The binder covers a patch of strands, loops and the side of a helix on a nuclear transport factor 2 family protein from Candidatus Binatus sp. It is a 90-residue helical minibinder. Every structure and outcome here comes from computed predictions of the interface, and no affinity has been measured.

Target sequence: MNETENRNAAEQKEIAALEQQEAEAMLGSDASRLQTLWADDMVVNSTANLIAGKQLLLEMVKNGRLKLRIYERRPVRIEVFTDLVVTTGHEVSQLIGDTAMFKLFTSYMNVWAKRGGNWQLLARHVGLIQREKPEPTQ

Starting binder: GFRALFRRLLDNSREFAESGLDPEDFIKRFVAENADDAREALEEVRESGLSPLEFVNKSEDPDVRTAVFNASQAFEDADEFLDILFEAAE

Here is the predicted structure of the unmutated complex.
Amino acid sequence: MNETENRNAAEQKEIAALEQQEAEAMLGSDASRLQTLWADDMVVNSTANLIAGKQLLLEMVKNGRLKLRIYERRPVRIEVFTDLVVTTGHEVSQLIGDTAMFKLFTSYMNVWAKRGGNWQLLARHVGLIQREKPEPTQ
Amino acid sequence: GFRALFRRLLDNSREFAESGLDPEDFIKRFVAENADDAREALEEVRESGLSPLEFVNKSEDPDVRTAVFNASQAFEDADEFLDILFEAAE
């Protein structure tokens, strides 16, 4: 492999690991880890077309407003560009609450950017594919 | 007002999920039960010159954001939910 292909493969592996770590941090409500993974100027467009930045999302995690029963991420493509890595794939998620919440099947795009030598999540878009009503609690 | 309305909607999230009512009928009832706050919220949105969704997206109140996100799960998206809510407030 040439030097560009080697660098791209290494970055793909690094971003794949970060994708997993970010998903695990979300599932575990790990605000400290998310603080380091998220760029200060991060922008997220959620499934409902609500837009949020890092500080609002961290507050929601800390306040228990984003607790997840299910959060499974399957990256499909990891595309390396000069200054960015773009991931696309699918997710399944379900919030924990006092009531049963819909299970959401979504597509996503994450944009990772290198900031001060570290890859950080800069932007994320989530598109709803399907939602599944919760089953009645027995 | 706007914040008070959505914070109360958030407090009613369990009832919304468990009511068995059509989601639109639940929201219409909720607005009727909170008519003063709903009218004030509509006026706040109109004075801003923004759409309801743009107004929500500018809020930094996590309770407002959570309330809209949770309620929107019963509709196509936040636009549809907010249209129903503020149409009922008129």

Each mutant is built on and compared with the incumbent, the best design so far. Mutations carry forward only if their mutant replaces it. The mutated residues always belong to the binder.

What comes of changing alanine 74, which only grazes the target's Arg131, to tyrosine?

Result: The mutant ranks far better and becomes the incumbent. Tyr74 rests against the target's Phe102, probably covering nonpolar surface that alanine cannot reach.

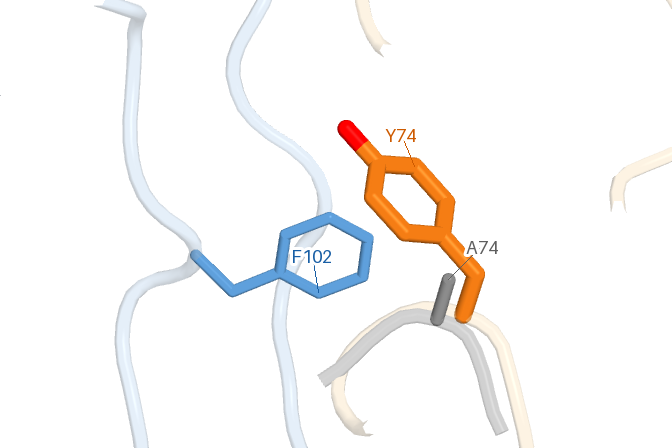
Alanine 74 to tyrosine beside target Phe102, with the old side chain gray, the new one orange and target residues blue. In every panel, a dashed line is a polar contact in that particular model; the text goes by what most predictions agree on, which may be fewer bonds.

Loop residue 60 lies at the fringe of the target's Leu56 and Glu59. What does glutamate 60 to glutamine do?

Result: It is predicted to improve binding and is kept. Gln60 contacts the target's Leu56 and hydrogen-bonds to the backbone of Ile51. Unlike glutamate, its amide can donate a hydrogen bond, and it carries no charge to repel Glu59.

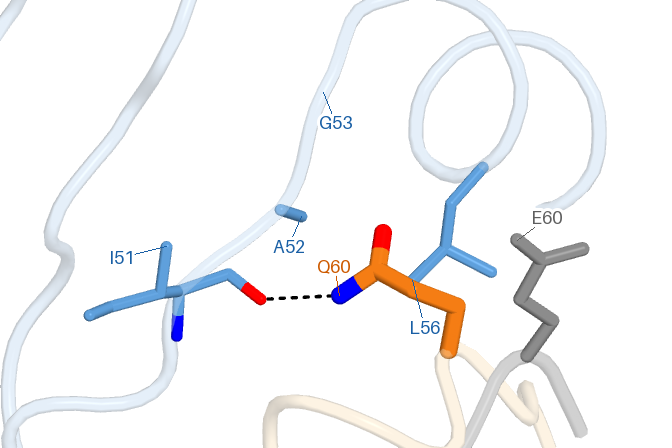
Glutamate 60 to glutamine, with target Ile51, Ala52, Gly53 and Leu56.

How does serine 72 to threonine fare, where the serine just brushes the target's Ala48?

Result: The ranking is about the same. The backbone of Thr72 gains a hydrogen bond to the target's Arg131 while that of binder Gln73 loses one, apparently an even trade.

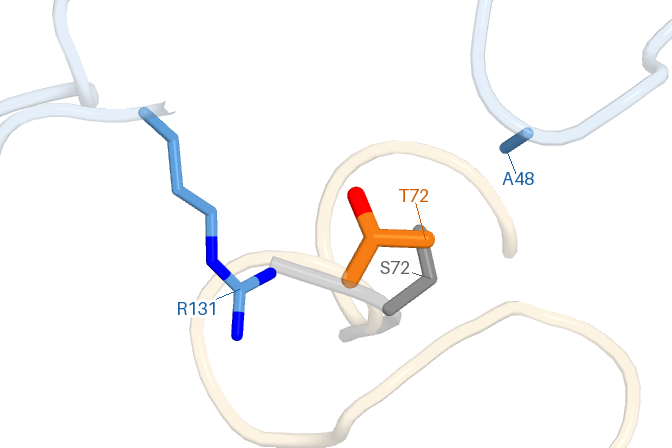
Serine 72 to threonine, with target Ala48 and Arg131.

Asn57 hydrogen-bonds to the target's backbone at Asn49 and Ile51, while Asp63 and Thr66 make polar contacts with the target's Arg65. What follows from asparagine 57 to tyrosine, aspartate 63 to glutamate and threonine 66 to aspartate?

Result: This mutant ranks far worse, and its position on the target cannot be modelled reliably. Losing the asparagine's backbone bonds is a plausible cause, but the three mutations cannot be separated.

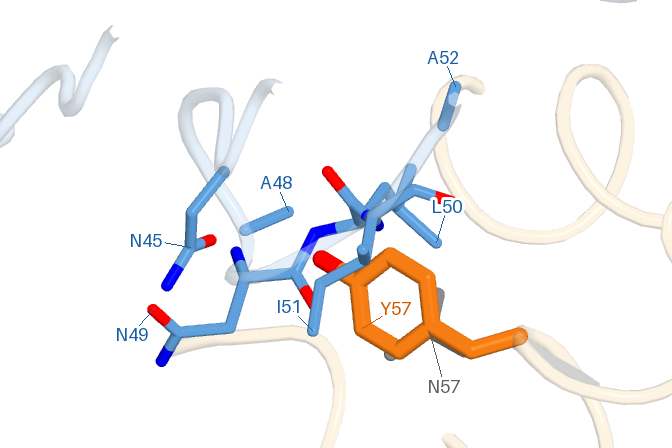
Asparagine 57 to tyrosine, laid onto the earlier design's pose, with target Asn45 and Ala48 through Ala52.

The binder's Arg65 hydrogen-bonds to the target's Ser46 and Leu50 backbone and lies against Met60. Thr66 bonds to the target's Arg65, and Gln73 to its Phe102 backbone. What about arginine 65 to phenylalanine, threonine 66 to alanine and glutamine 73 to leucine?

Result: Together they are predicted to improve binding, giving a new incumbent. Phe65 nestles among the target's Leu50, Ile51, Leu56 and Met60, Leu73 meets Phe102 and Leu104, and Ala66 touches Arg65. Nonpolar side chains seem to suit these largely greasy surroundings, though no single mutation can take the credit.

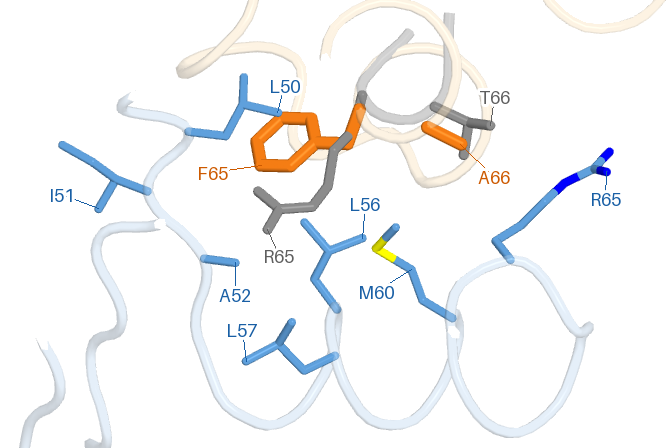
Arginine 65 to phenylalanine and threonine 66 to alanine, with target residues including Leu50, Leu56, Met60 and Arg65.

Glu76 has only glancing contact with the target's Arg131. Does reversing its charge, glutamate 76 to arginine, matter?

Result: Predicted binding is essentially unchanged. Arg76 bonds to the target's Arg131 through its own backbone, suggesting that the side chain matters little.

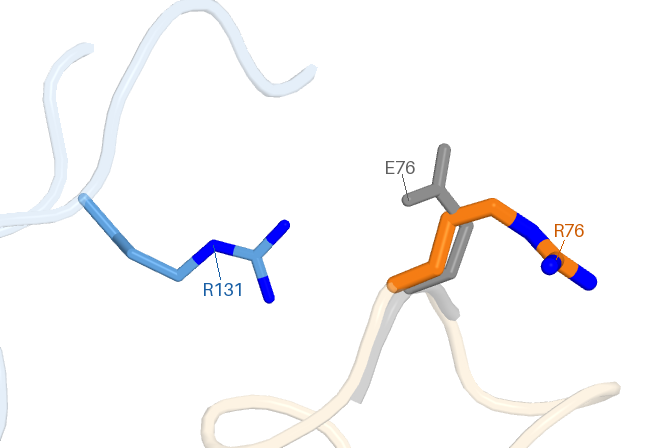
Glutamate 76 to arginine, with target Arg131.

Leu10 and Ala66 touch the target's Arg65, and Arg14 bonds to the backbone of its Asp98. What is the effect of leucine 10 to proline, arginine 14 to asparagine and alanine 66 to glutamate?

Result: The mutant ranks worse. Glu66 forms a salt bridge with the target's Arg65, but Pro10 makes no lasting contact and Asn14 lacks the Asp98 bond. Those losses, or proline disturbing the first helix, may outweigh the gain.

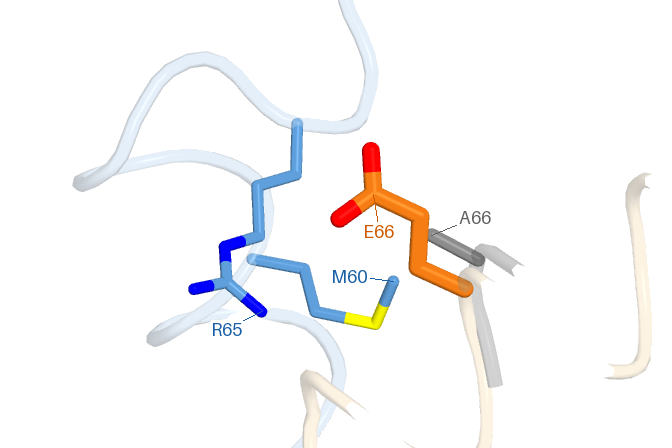
Alanine 66 to glutamate, with target Met60 and Arg65.

The backbone of Phe75 hydrogen-bonds to the target's Arg131. What happens with phenylalanine 75 to aspartate?

Result: It is predicted to impair binding greatly. The bond disappears despite the complementary charge, and binder Phe69 leaves the target's Leu104. The ring may be needed to hold the binder's own loop in shape.

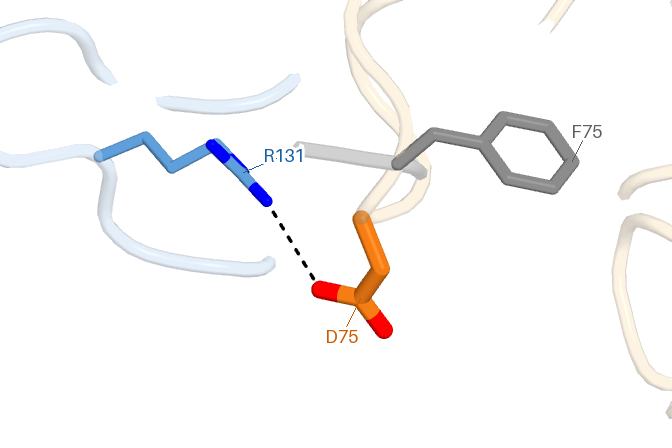
Phenylalanine 75 to aspartate, with target Arg131.

Ala17 rests on the target's Thr99, while Phe75 and, marginally, Glu76 meet its Arg131. Where do alanine 17 to glycine, phenylalanine 75 to asparagine and glutamate 76 to glutamine lead?

Result: The combination ranks worse. Gly17 scarcely reaches the target's Thr99, and Gln76 stays peripheral. Asn75 keeps the backbone bond, yet binder Phe69 again leaves the target's Leu104, consistent with a supporting role for Phe75.

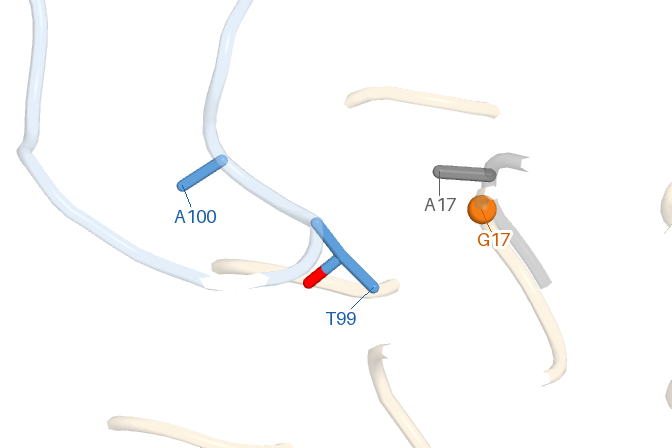
Alanine 17 to glycine, with target Thr99 and Ala100.

Ala78 sits against the target's Ala48. How does alanine 78 to glutamate compare?

Result: It ranks about level. Glu78 adds a hydrogen bond to the target's Asn49, perhaps offset by binder Phe69 losing contact with Leu50.

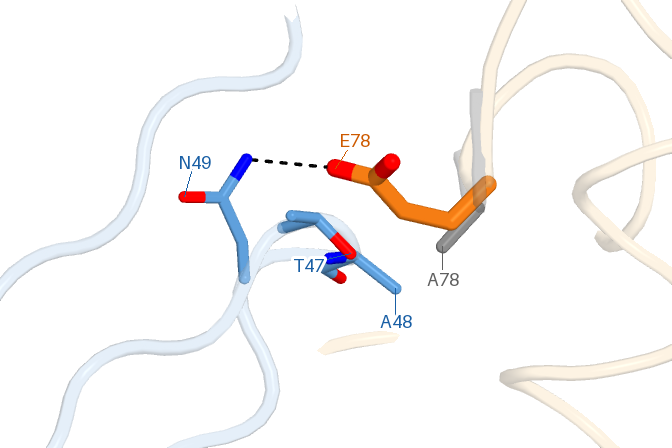
Alanine 78 to glutamate, with target Thr47, Ala48 and Asn49.

Val68 contacts the target's Leu50, Leu73 its Phe102 and Leu104, and Ala78 its Ala48. What do valine 68 to tryptophan, leucine 73 to isoleucine and alanine 78 to tryptophan bring?

Result: The mutant ranks far worse. Trp68 bonds to the target's Ala48 backbone and Trp78 touches that residue, but Ile73 misses Leu104. Binder Phe65 and Phe69 lose the target's Ile51 and Leu50, respectively, so the large rings may be crowding the interface.

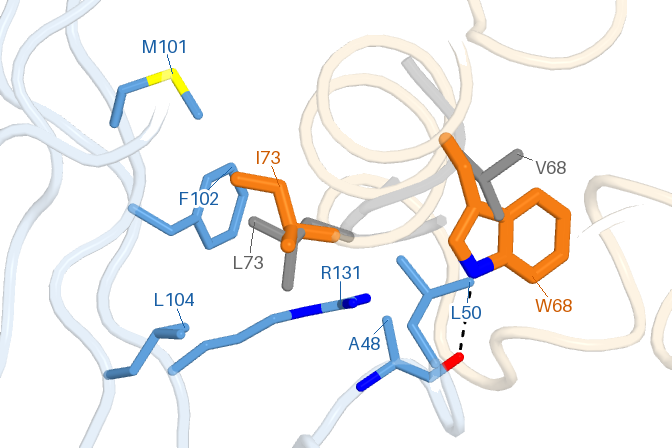
Leucine 73 to isoleucine and valine 68 to tryptophan, with target residues including Ala48, Leu50, Phe102 and Leu104.

Phe65 spans the target's Leu50, Ile51, Leu56 and Met60. What does phenylalanine 65 to leucine do?

Result: Predicted binding is impaired. Leu65 reaches only Leu50 of the four, suggesting that a side chain here needs breadth as well as nonpolar character.

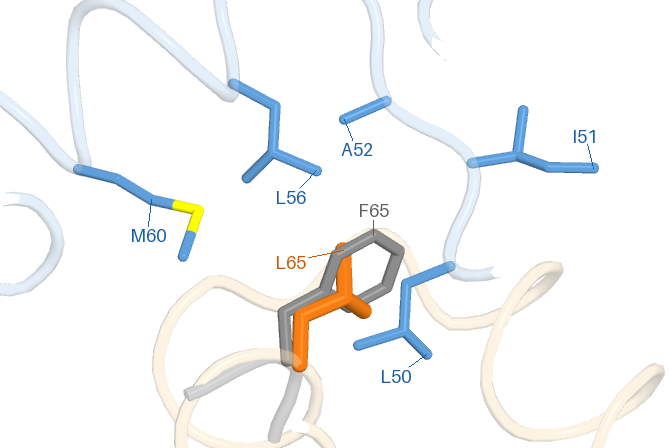
Phenylalanine 65 to leucine, with target Leu50, Ile51, Ala52, Leu56 and Met60.

Pro62 touches the target's Leu56 and Glu59, Leu73 its Phe102 and Leu104, and Glu76 skirts its Arg131. What of proline 62 to methionine, leucine 73 to valine and glutamate 76 to proline?

Result: The ranking holds about steady. Met62 lies along the target's Glu59, Met60 and Asn63, Val73 gives up Leu104, and Pro76 remains marginal. Gains and losses may cancel.

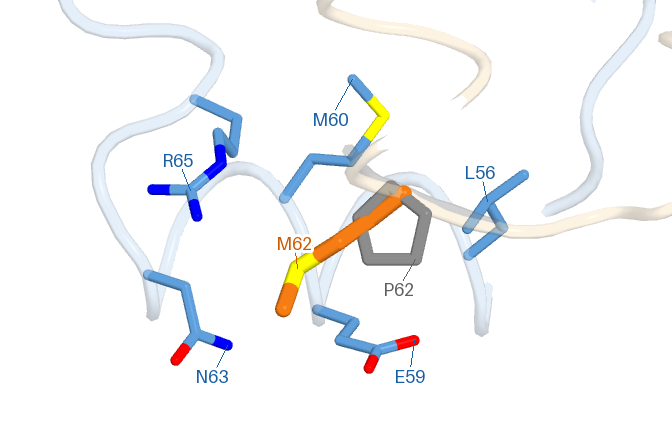
Proline 62 to methionine, with target Leu56, Glu59, Met60, Asn63 and Arg65.

Back at the nonpolar patch under Phe65, how does phenylalanine 65 to proline fare?

Result: It ranks far worse. Pro65 touches only the target's Met60, and binder Gln60 loses its bond to Ile51. Proline probably leaves the patch underfilled and may distort the helix.

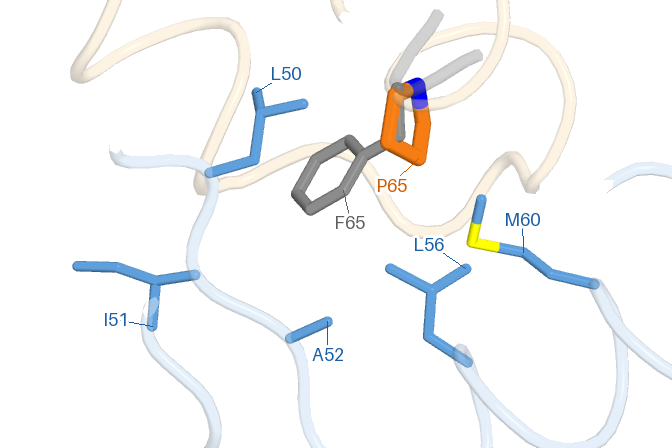
Phenylalanine 65 to proline, with target Leu50, Ile51, Ala52, Leu56 and Met60.

Ala17 meets the target's Thr99, Asp61 grazes its Leu56, and Phe65 covers the same patch. What follows from alanine 17 to leucine, aspartate 61 to proline and phenylalanine 65 to tryptophan?

Result: The set is predicted to impair binding severely. Trp65 makes broad contact and bonds to the target's Ile51 backbone, but Leu17 shifts to Lys133 and Pro134, and Pro61 has no consistent partner. The binder may be seated differently, and tryptophan cannot be singled out.

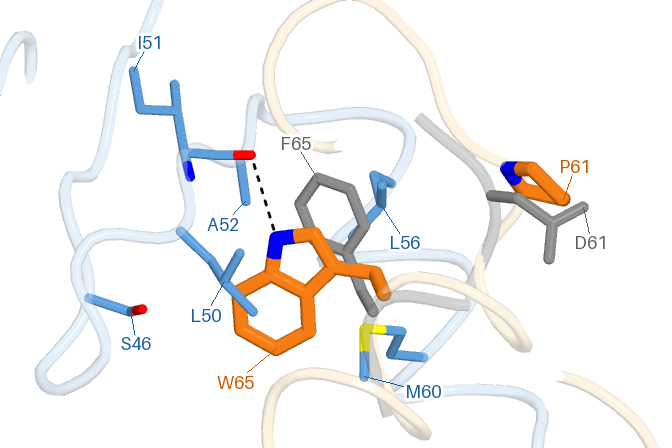
Phenylalanine 65 to tryptophan and aspartate 61 to proline, with target residues including Ser46, Leu50, Ile51 and Leu56.

With Phe65 on its patch, Ala66 against the target's Arg65 and Leu73 against its Phe102 and Leu104, what do phenylalanine 65 to valine, alanine 66 to tyrosine and leucine 73 to tyrosine yield?

Result: This mutant ranks worse. Tyr66 adds contact with the target's Met60, and Tyr73 bonds to Thr47 and reaches Leu128. Val65, however, loses the target's Ile51 and Leu56, which may cost more.

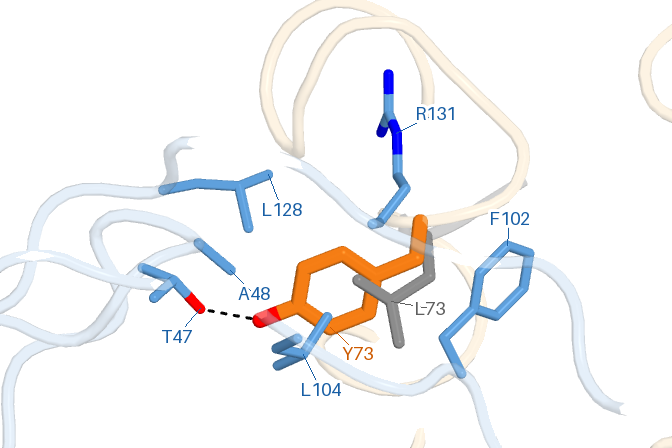
Leucine 73 to tyrosine, with target residues including Thr47, Phe102, Leu104 and Leu128.

Phenylalanine 65 to tyrosine adds a hydroxyl to the ring lying among the target's Leu50, Ile51, Leu56 and Met60. What is the effect?

Result: Predicted binding hardly changes. Tyr65 keeps those contacts and bonds to the target's Ile51 backbone, perhaps just repaying the cost of taking the hydroxyl out of water.

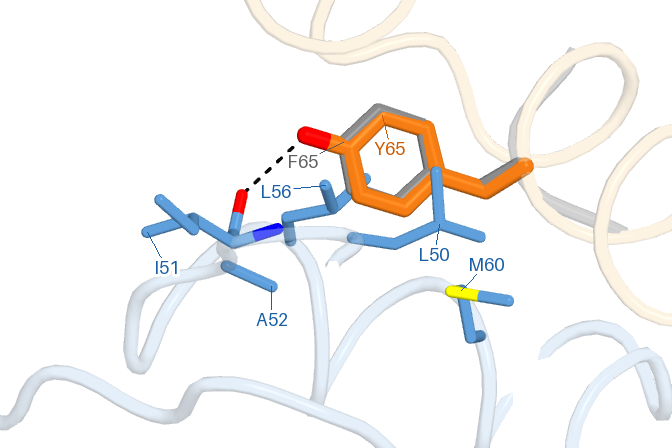
Phenylalanine 65 to tyrosine, with target Leu50, Ile51, Ala52, Leu56 and Met60.

Asp63 forms a salt bridge with the target's Arg65, which Ala66 also touches, and Phe65 fills the neighboring patch. How do aspartate 63 to glutamate, phenylalanine 65 to methionine and alanine 66 to valine compare?

Result: They rank worse. Glu63 and Val66 preserve their contacts, but Met65 loses the target's Ile51 and Met60, making the missing ring a likely cause.

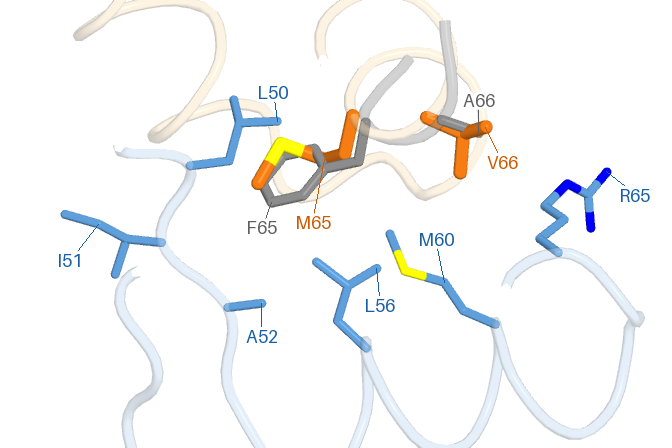
Phenylalanine 65 to methionine and alanine 66 to valine, with target residues including Leu50, Leu56, Met60 and Arg65.

The best design overall carries Gln60, Phe65, Ala66, Leu73 and Tyr74. It ranks far better than the start, and its interface is predicted with confidence.

Final binder: GFRALFRRLLDNSREFAESGLDPEDFIKRFVAENADDAREALEEVRESGLSPLEFVNKSQDPDVFAAVFNASLYFEDADEFLDILFEAAE

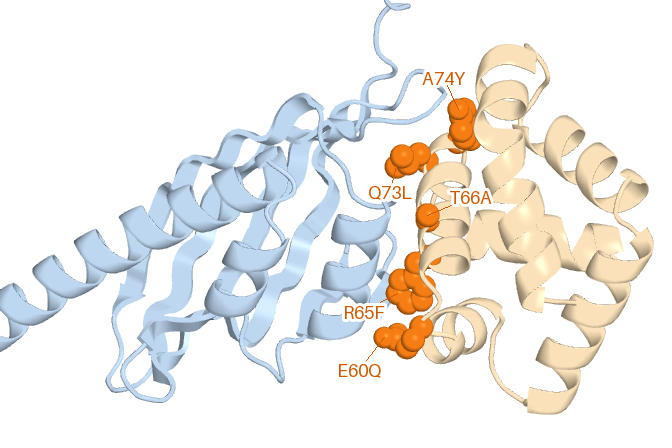
The whole final complex, target pale blue and binder pale orange, with side chains that differ from the start as orange spheres.

The predictions favor covering two nonpolar areas of this target. Its Leu50, Ile51, Leu56 and Met60 want phenylalanine or tyrosine at binder position 65, with Val68 and Phe69 also covering Leu50. Its Phe102 is well served by tyrosine at 74, alongside a nonpolar residue at 73.

Around these, the favored design uses amides at 57 and 60 to bond to the target's strand backbone, an acid at 63 for the target's Arg65, and phenylalanine at 75, whose backbone meets Arg131. Positions 72, 76 and 78 tolerate some change. The predictions argue against aliphatic residues or proline at 65 and small polar residues at 75. Less certainly, since these came in combinations, they discourage replacing Asn57, putting proline or glycine in the first helix, and placing tryptophans at 68 and 78.